Interviewer: The target is a bacterial MIP18 family-like domain-containing protein: MTENLNNQNQQSNNLDAETLKEQLKQIVDPEININIVDLGLVYKVENKDGDILIDMTLTSPVCPFGEVVKSETIRILKELPGVKEVHINIVWDPPWNPWEMASEEAKLQLGLL

The starting nanobody is: EVQLVESGGGVVQPGGSLRLSCAASGFSISGAILYWYRQAAGIERELIASISRIGVTRYVDSVKGRFTISRDNSENTMYLQMNSLRAEDTGLYYCAALEFREGEPPLTYWGQGTLVTVSS

In silico complex, binder last:
């Protein structure tokens, strides 16, 4: 009884990084039309007591879609239980390299295999 | 010295057609995803069409059914066939490329743009 209640509280308060990253697969890069997780654009996801910290990159520093991707990321994650704030950093180091960072499915869609 | 050079812009009446070309030099387009963007006065540059390395095309809703993107890798050139043109299609049209090079981060290239004016 007590273990089940504690377990439920831990799950509702601590969505793990993998679950959060799975939610981000809904977000599609509008230039490439492949989701940002499969492209390898999401570098880091953390949940610190409901404050979600995300490091992500874009396919190019001149990409005009950074604000759209950020706003969609915030919208999707704030719908999840236990999420307070979502903090997104756009980072450029390391530079995006789809040969190393994209999933096999994304590489196939890009024609890299 | 990579270049993308657009051509084919001009003045056309509503309902008319234009064919834009984007000639690439300094790299092979076969290794790139290719894009057309447009920018109307006072508006941010918008992606309108793309074509993948394997020929998969994508369009925004406002041009779907009217515009056709294509590539000719042997001529190192990309095209945009624009039909049923409307006044809201007026703008500066840019080609862009995202070049994939094995083992390295991709590089982005932009053209200088070609002006399309749709007016009676």
């Amino acid at each position: 009884m007590t273990e089940n209640l504690n377990n439920q509280n831990q799950q509702s308060n601590n969505l793990d990084a993998e679950t959060l990253k799975e939610q981000l697969k809904q977000i599609v890069d509008p230039e490439i039309n492949i989701n940002i997780v499969d492209l390898g654009l999401v570098y880091k996801v953390e949940n610190k007591d409901g404050d979600i910290l995300i490091d992500m990159t874009l396919t190019s520093p001149v990409c005009p879609f950074g604000e759209v991707v950020k706003s969609e990321t915030i919208r999707i994650l704030k719908e999840l239980p236990g999420v307070k704030e979502v903090h997104i950093n756009i980072v450029w180091d390391p530079p995006w390299n789809p040969w190393e960072m994209a999933s096999e499915e994304a590489k196939l869609q890009l024609g890299l295999l | 010295e990579v270049q993308l050079v657009e051509s084919g812009g001009g003045v056309v009446q509503p309902g008319g057609s234009l064919r834009l070309s984007c000639a690439a030099s300094g790299f092979s387009i076969s290794g790139a995803i290719l894009y057309w963007y447009r920018q109307a006065a006072g508006i941010e540059r918008e992606l309108i069409a793309s074509i993948s390395r394997i020929g998969v095309t994508r369009y925004v809703d406002s041009v779907k059914g009217r515009f056709t993107i294509s590539r000719d890798n042997s001529e190192n050139t990309m095209y945009l066939q624009m039909n049923s043109l409307r006044a809201e299609d007026t703008g500066l049209y840019y080609c862009a490329a995202l070049e994939f090079r094995e083992g390295e981060p991709p590089l982005t290239y932009w053209g200088q743009g070609t002006l399309v004016t749709v007016s009676s």

Every structure and binding effect discussed here is predicted by computation, not measured.

With each chain numbered sequentially, the first mutant makes F100->L and R101->I in the binder's CDR3. What happens?

Designer: F100 rests against target P98, L110 and L112, while the backbone of R101 hydrogen-bonds to target W99. The pair is computed to be unfavorable, so the start remains our reference. No reliable pose emerges. Leucine may fill that hydrophobic patch less well than a ring, but either replacement could be responsible.

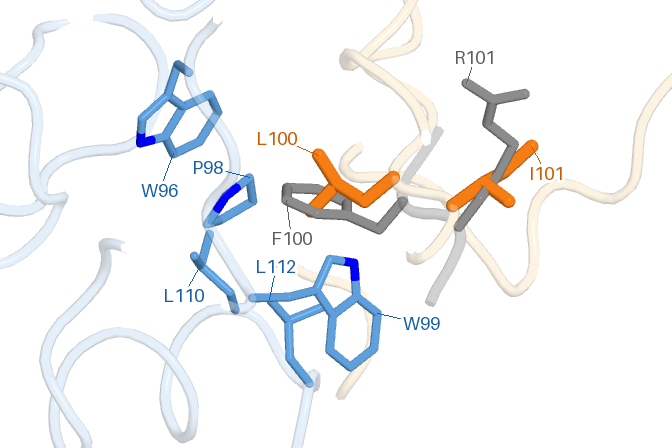
F100->L and R101->I near target P98, W99, L110 and L112, with old side chains gray, new ones orange and target residues blue. Each close-up shows one of several predicted models, with close polar atoms joined by dashes; some don't hold up in repeat predictions, and the text doesn't count them.

Interviewer: What about I54->N with P106->V?

Designer: I54 in CDR2 grazes target G111, and P106 in CDR3 lies against target W96 and P98. Computed binding goes down sharply, and the binder's placement becomes uncertain. Losing proline could loosen the loop, and polar asparagine may suit position 54 poorly.

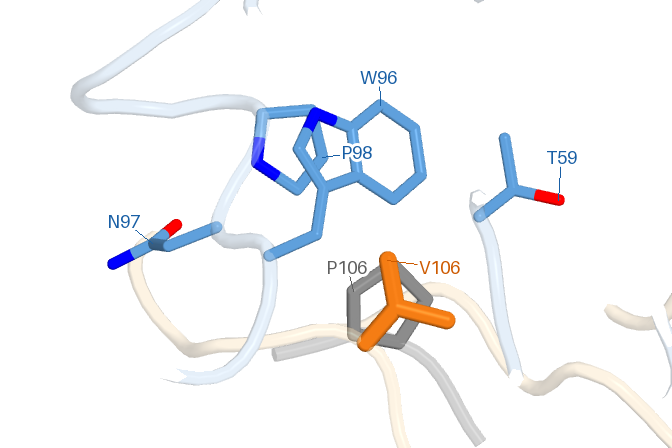
P106->V beside target W96 and P98.

Interviewer: And L98->Y with E104->I, both in CDR3?

Designer: Both original residues make only light contact, L98 with target I32 and T59, and E104 with target N97 and W99. This mutant is expected to reduce affinity greatly. Tyrosine might be too bulky here, though with paired replacements and no dependable structure, that is a guess.

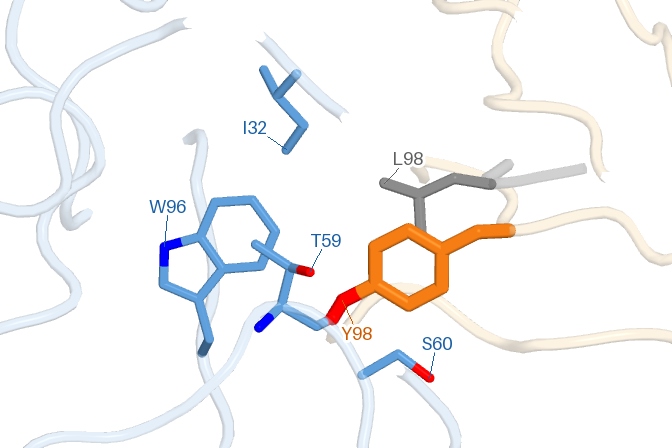
L98->Y near target I32 and T59.

Interviewer: What does R53->Y do alone?

Designer: R53, in CDR2, hydrogen-bonds to the backbone of target G111. The replacement is computed to be strongly unfavorable. The new contacts cannot be trusted, but a rigid ring probably fits badly where flexible arginine can bend toward the backbone.

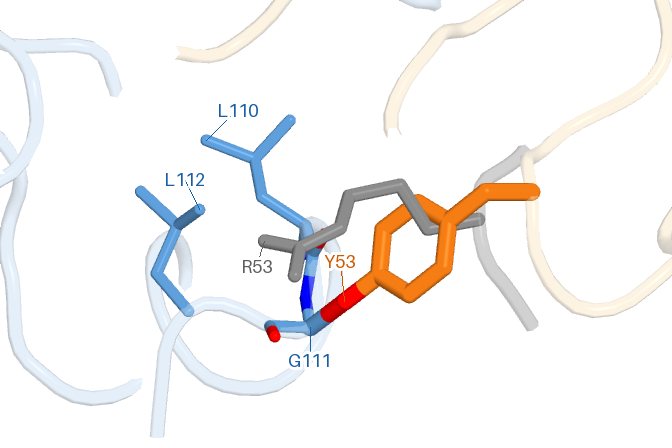
R53->Y beside target L110, G111 and L112.

Interviewer: How about F100->M together with G103->W?

Designer: F100 covers target P98, L110 and L112, and G103, further along CDR3, makes a backbone hydrogen bond to target N97. Computed binding goes far down, with no convincing pose. Methionine gives up the flat aromatic surface, and tryptophan may disturb a turn that relies on glycine's flexibility.

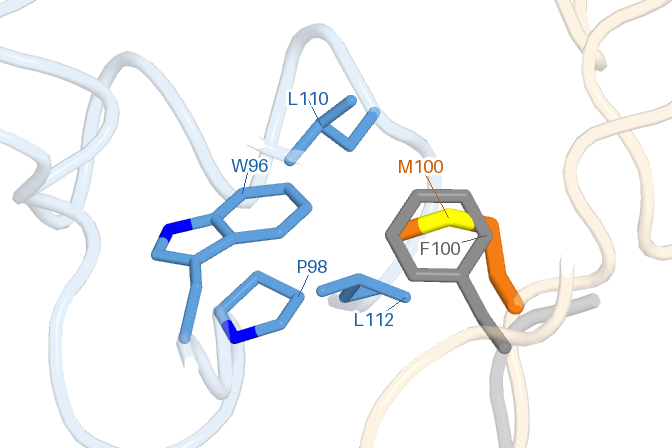
F100->M among target W96, P98, L110 and L112.

Interviewer: Suppose the replacements are R58->T and E102->R.

Designer: R58 in CDR2 touches target N33, and E102 in CDR3 leans on target W99. Computed binding is essentially unchanged, and the reference stays. Both new residues keep those contacts. Since the charge at 102 reverses, packing there probably matters more than charge.

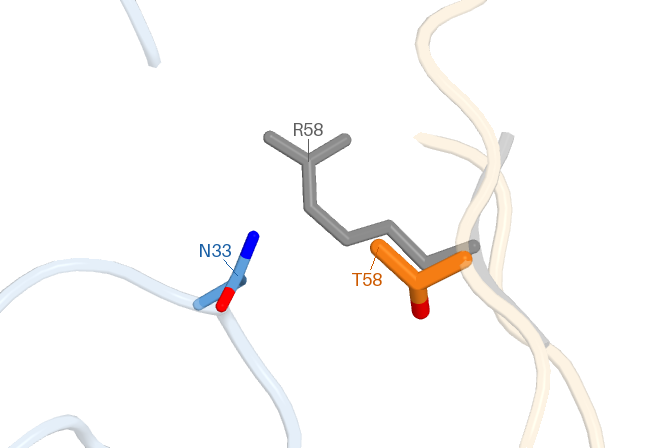
R58->T next to target N33.

Interviewer: What comes of combining L98->I and F100->M?

Designer: L98 brushes target I32 and T59, while F100 sits on target P98, L110 and L112. The combination is expected to reduce affinity substantially. No clear binding arrangement is predicted. Both replacements stay hydrophobic, which suggests that shape matters at one or both positions.

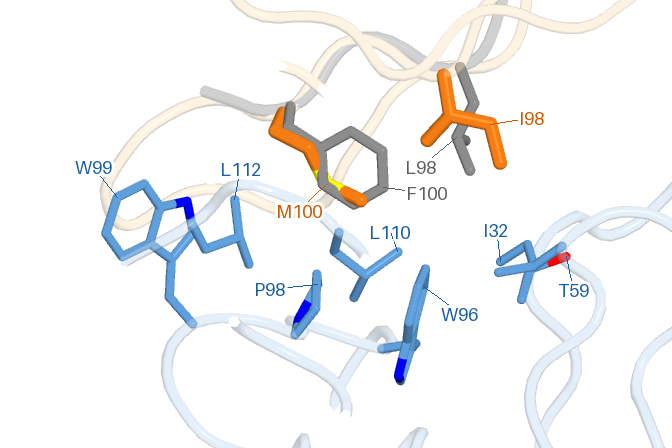
L98->I and F100->M near target I32, T59, P98, L110 and L112.

Interviewer: And the single replacement I54->L?

Designer: I54 only just reaches target G111. With leucine, computed binding goes up, and this mutant becomes the reference. L54 now packs against G111. Moving the branch point further from the backbone plausibly puts more bulk beside that glycine, which has no side chain to block a close approach.

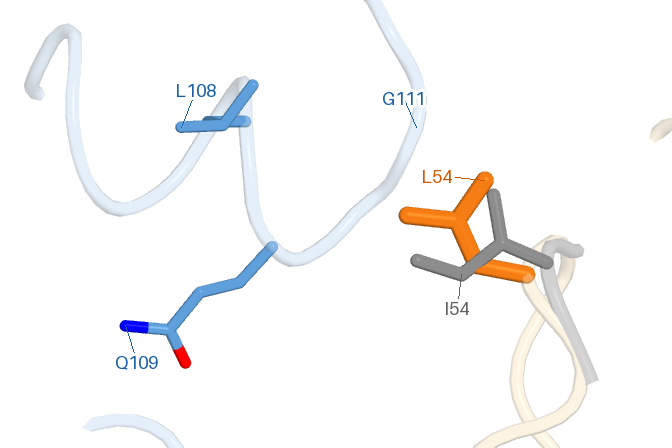
I54->L beside target L108, Q109 and G111.

Interviewer: From there, what do Y35->R and L54->H do?

Designer: Y35 in CDR1 lies against target E31, and L54 against target G111. Together the replacements are computed to be highly unfavorable, and the pose is unresolved. Arginine might seem a natural partner for glutamate, but any attraction apparently fails to offset the loss of the ring, the leucine or both.

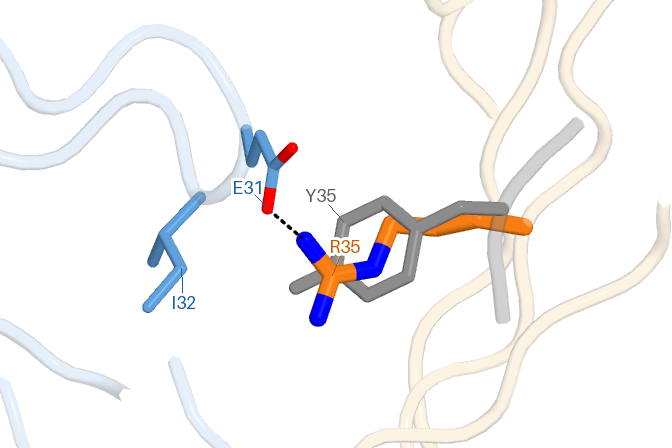
Y35->R near target E31 and I32.

Interviewer: What about R101->G with P105->W?

Designer: In this reference, R101 skims target W99, and P105 rests on target P95. Computed binding goes down steeply. There is no trustworthy pose to inspect, but adding glycine and removing proline could both make CDR3 floppier, and tryptophan may not fit.

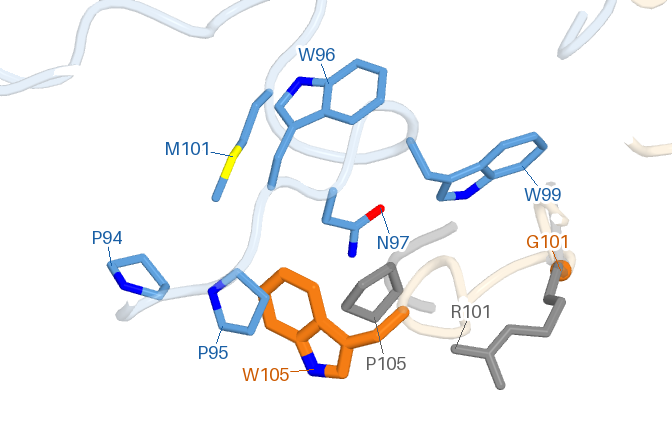
R101->G and P105->W near target P95, N97 and W99.

Interviewer: How does R53->V fare?

Designer: R53 still bonds to the backbone of target G111. Valine is expected to reduce affinity. It makes only glancing contact with target L110 and G111, although binder R58 gains a hydrogen bond to target N33. Valine's side chain cannot hydrogen-bond and is probably too short to compensate by packing.

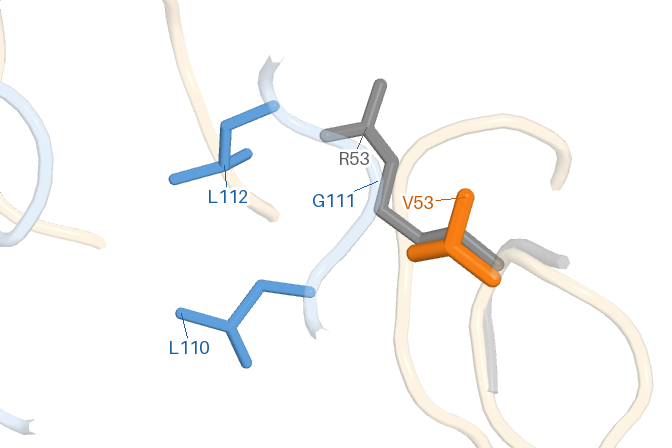
R53->V beside target L110, G111 and L112.

Interviewer: Take E99->Y and T108->H, in CDR3.

Designer: E99 has no consistent contact with the target, whereas T108 hydrogen-bonds to target S60 and touches V62. The pair is computed to be favorable, and both join L54 in the reference. H108 bonds to and packs against target E31 while keeping V62, and Y99 still has no stable partner. Elsewhere, binder framework residues Y37 and W110 meet target P64, and R53 adds a bond to the backbone of target L110. Histidine's longer reach is a plausible cause, but an indirect effect of Y99 cannot be excluded.

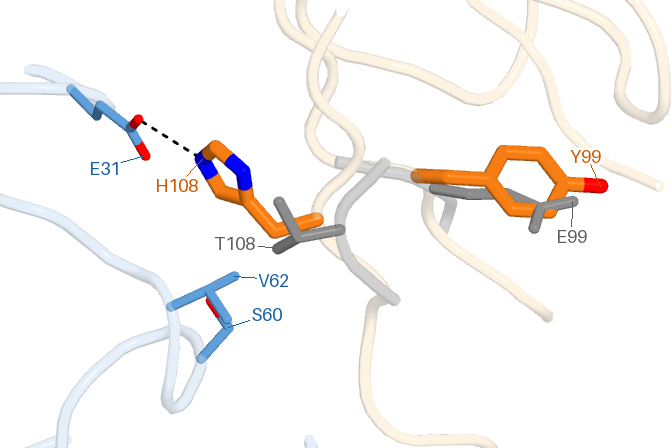
E99->Y and T108->H with target E31, S60 and V62.

Interviewer: What happens with R58->Y?

Designer: Here R58 both packs against target N33 and hydrogen-bonds to it. Computed binding goes down a long way. Tyrosine keeps the packing without the bond, and binder Y37 and W110 lose target P64. The ring may shift the binder, which would explain effects beyond its own site.

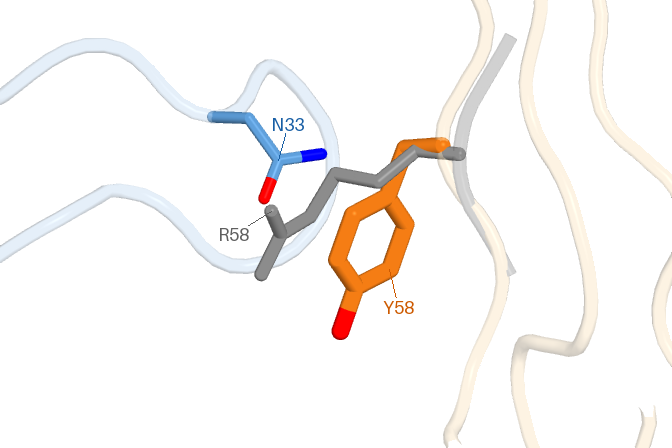
R58->Y next to target N33.

Interviewer: And R53->L paired with R58->N?

Designer: R53 bonds to the backbone of target L110 and G111, and R58 to target N33. Affinity is expected to stay about level, so the reference keeps both arginines. L53 lightly touches target L110, G111 and L112, and N58 lies against N33. Those hydrogen bonds therefore seem dispensable, and the contacts do little to explain why this mutant fares better than the one with valine at 53.

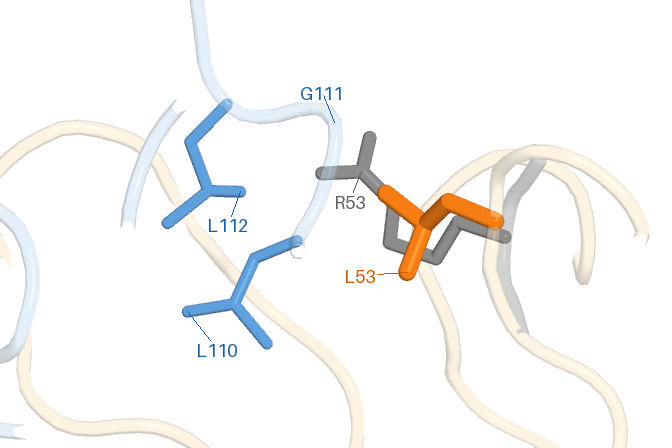
R53->L beside target L110, G111 and L112.

Interviewer: What do L98->M and R101->P give?

Designer: L98 now packs against target I32, and the backbone of R101 bonds to target W99. This mutant is expected to enhance affinity and becomes the reference. M98 and P101 preserve those contacts. Binder E104 gains a backbone bond to target W99, P105 meets target N97, and H108 bonds to the backbone of target T59. Meanwhile, binder I33 loses target I32, and Y37 loses target P64 and F65. Proline may stiffen the loop in a useful shape while flexible methionine adapts to it, though their contributions cannot be separated.

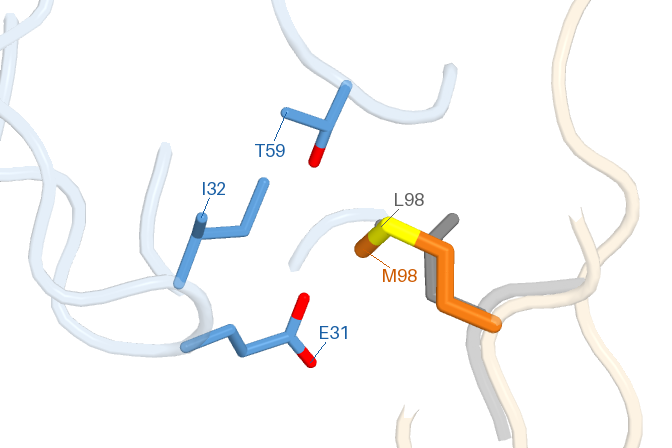
L98->M near target E31, I32 and T59.

Interviewer: How about R58->T with M98->S?

Designer: R58 contacts target N33, and M98 contacts target I32. Computed binding goes down. T58 scarcely reaches N33, and S98 has no lasting contact. Binder Y35 loses a bond to the backbone of target E31, although F100 picks up target W96. Since T58 is tolerated in another pairing, small, polar serine is the likelier cause.

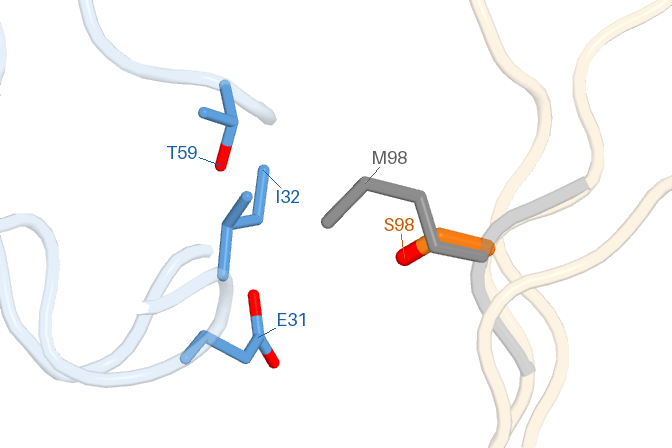
M98->S near target E31, I32 and T59.

Interviewer: And F100->L with E102->A?

Designer: F100 spans target P98, L110 and L112, and E102 rests on target W99. These replacements are computed to be unfavorable. A102 still touches W99, but L100 keeps only L112. Hydrogen bonds from binder Y35 to target E31 and from binder E104 to target W99 also disappear. Reduced coverage of the hydrophobic patch is the likely explanation, though alanine may contribute.

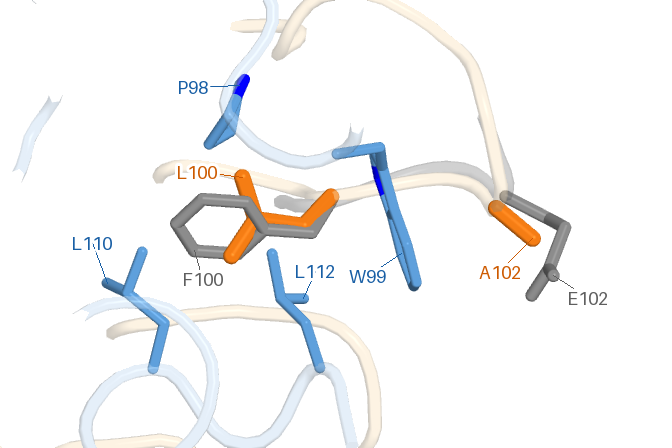
F100->L and E102->A with target P98, W99, L110 and L112.

Interviewer: Which design comes out best overall?

Designer: The one carrying I54->L, L98->M, E99->Y, R101->P and T108->H, a set expected to enhance affinity greatly over the start. Its interface is confidently predicted, and its sequence is: EVQLVESGGGVVQPGGSLRLSCAASGFSISGAILYWYRQAAGIERELIASISRLGVTRYVDSVKGRFTISRDNSENTMYLQMNSLRAEDTGLYYCAAMYFPEGEPPLHYWGQGTLVTVSS

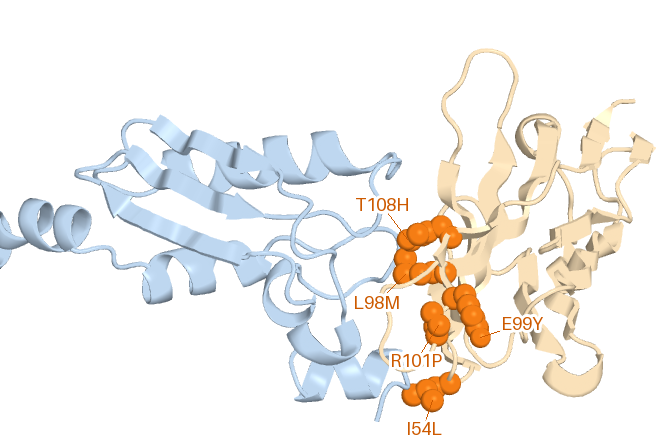
The final complex, with the target pale blue, the binder pale orange and side chains that differ from the start as orange spheres.

Interviewer: What does this target want from a binder?

Designer: The predictions favor a CDR3 that lies along target P95 to W99, with prolines at binder positions 101, 105 and 106, glycine at 103, and backbone hydrogen bonds to target N97 and W99. They favor phenylalanine at 100 over target P98, L110 and L112, a flexible hydrophobic residue at 98 against target I32, and histidine at 108, which ends up beside target T59 and S60. Position 102 appears to accept either charge.

Outside CDR3, the preferred design has leucine at 54 against target G111 and surrounds target E31 with Y35, Y37 and L47. Arginines suit 53 and 58, though leucine and asparagine together do about as well.

The clearest things to avoid for predicted binding are tyrosine at 53 or 58 and valine at 53. Replacing F100, G103, P105, P106 or Y35, making 54 polar, or putting serine, tyrosine or isoleucine at 98 also looks costly, but that evidence comes only from paired replacements.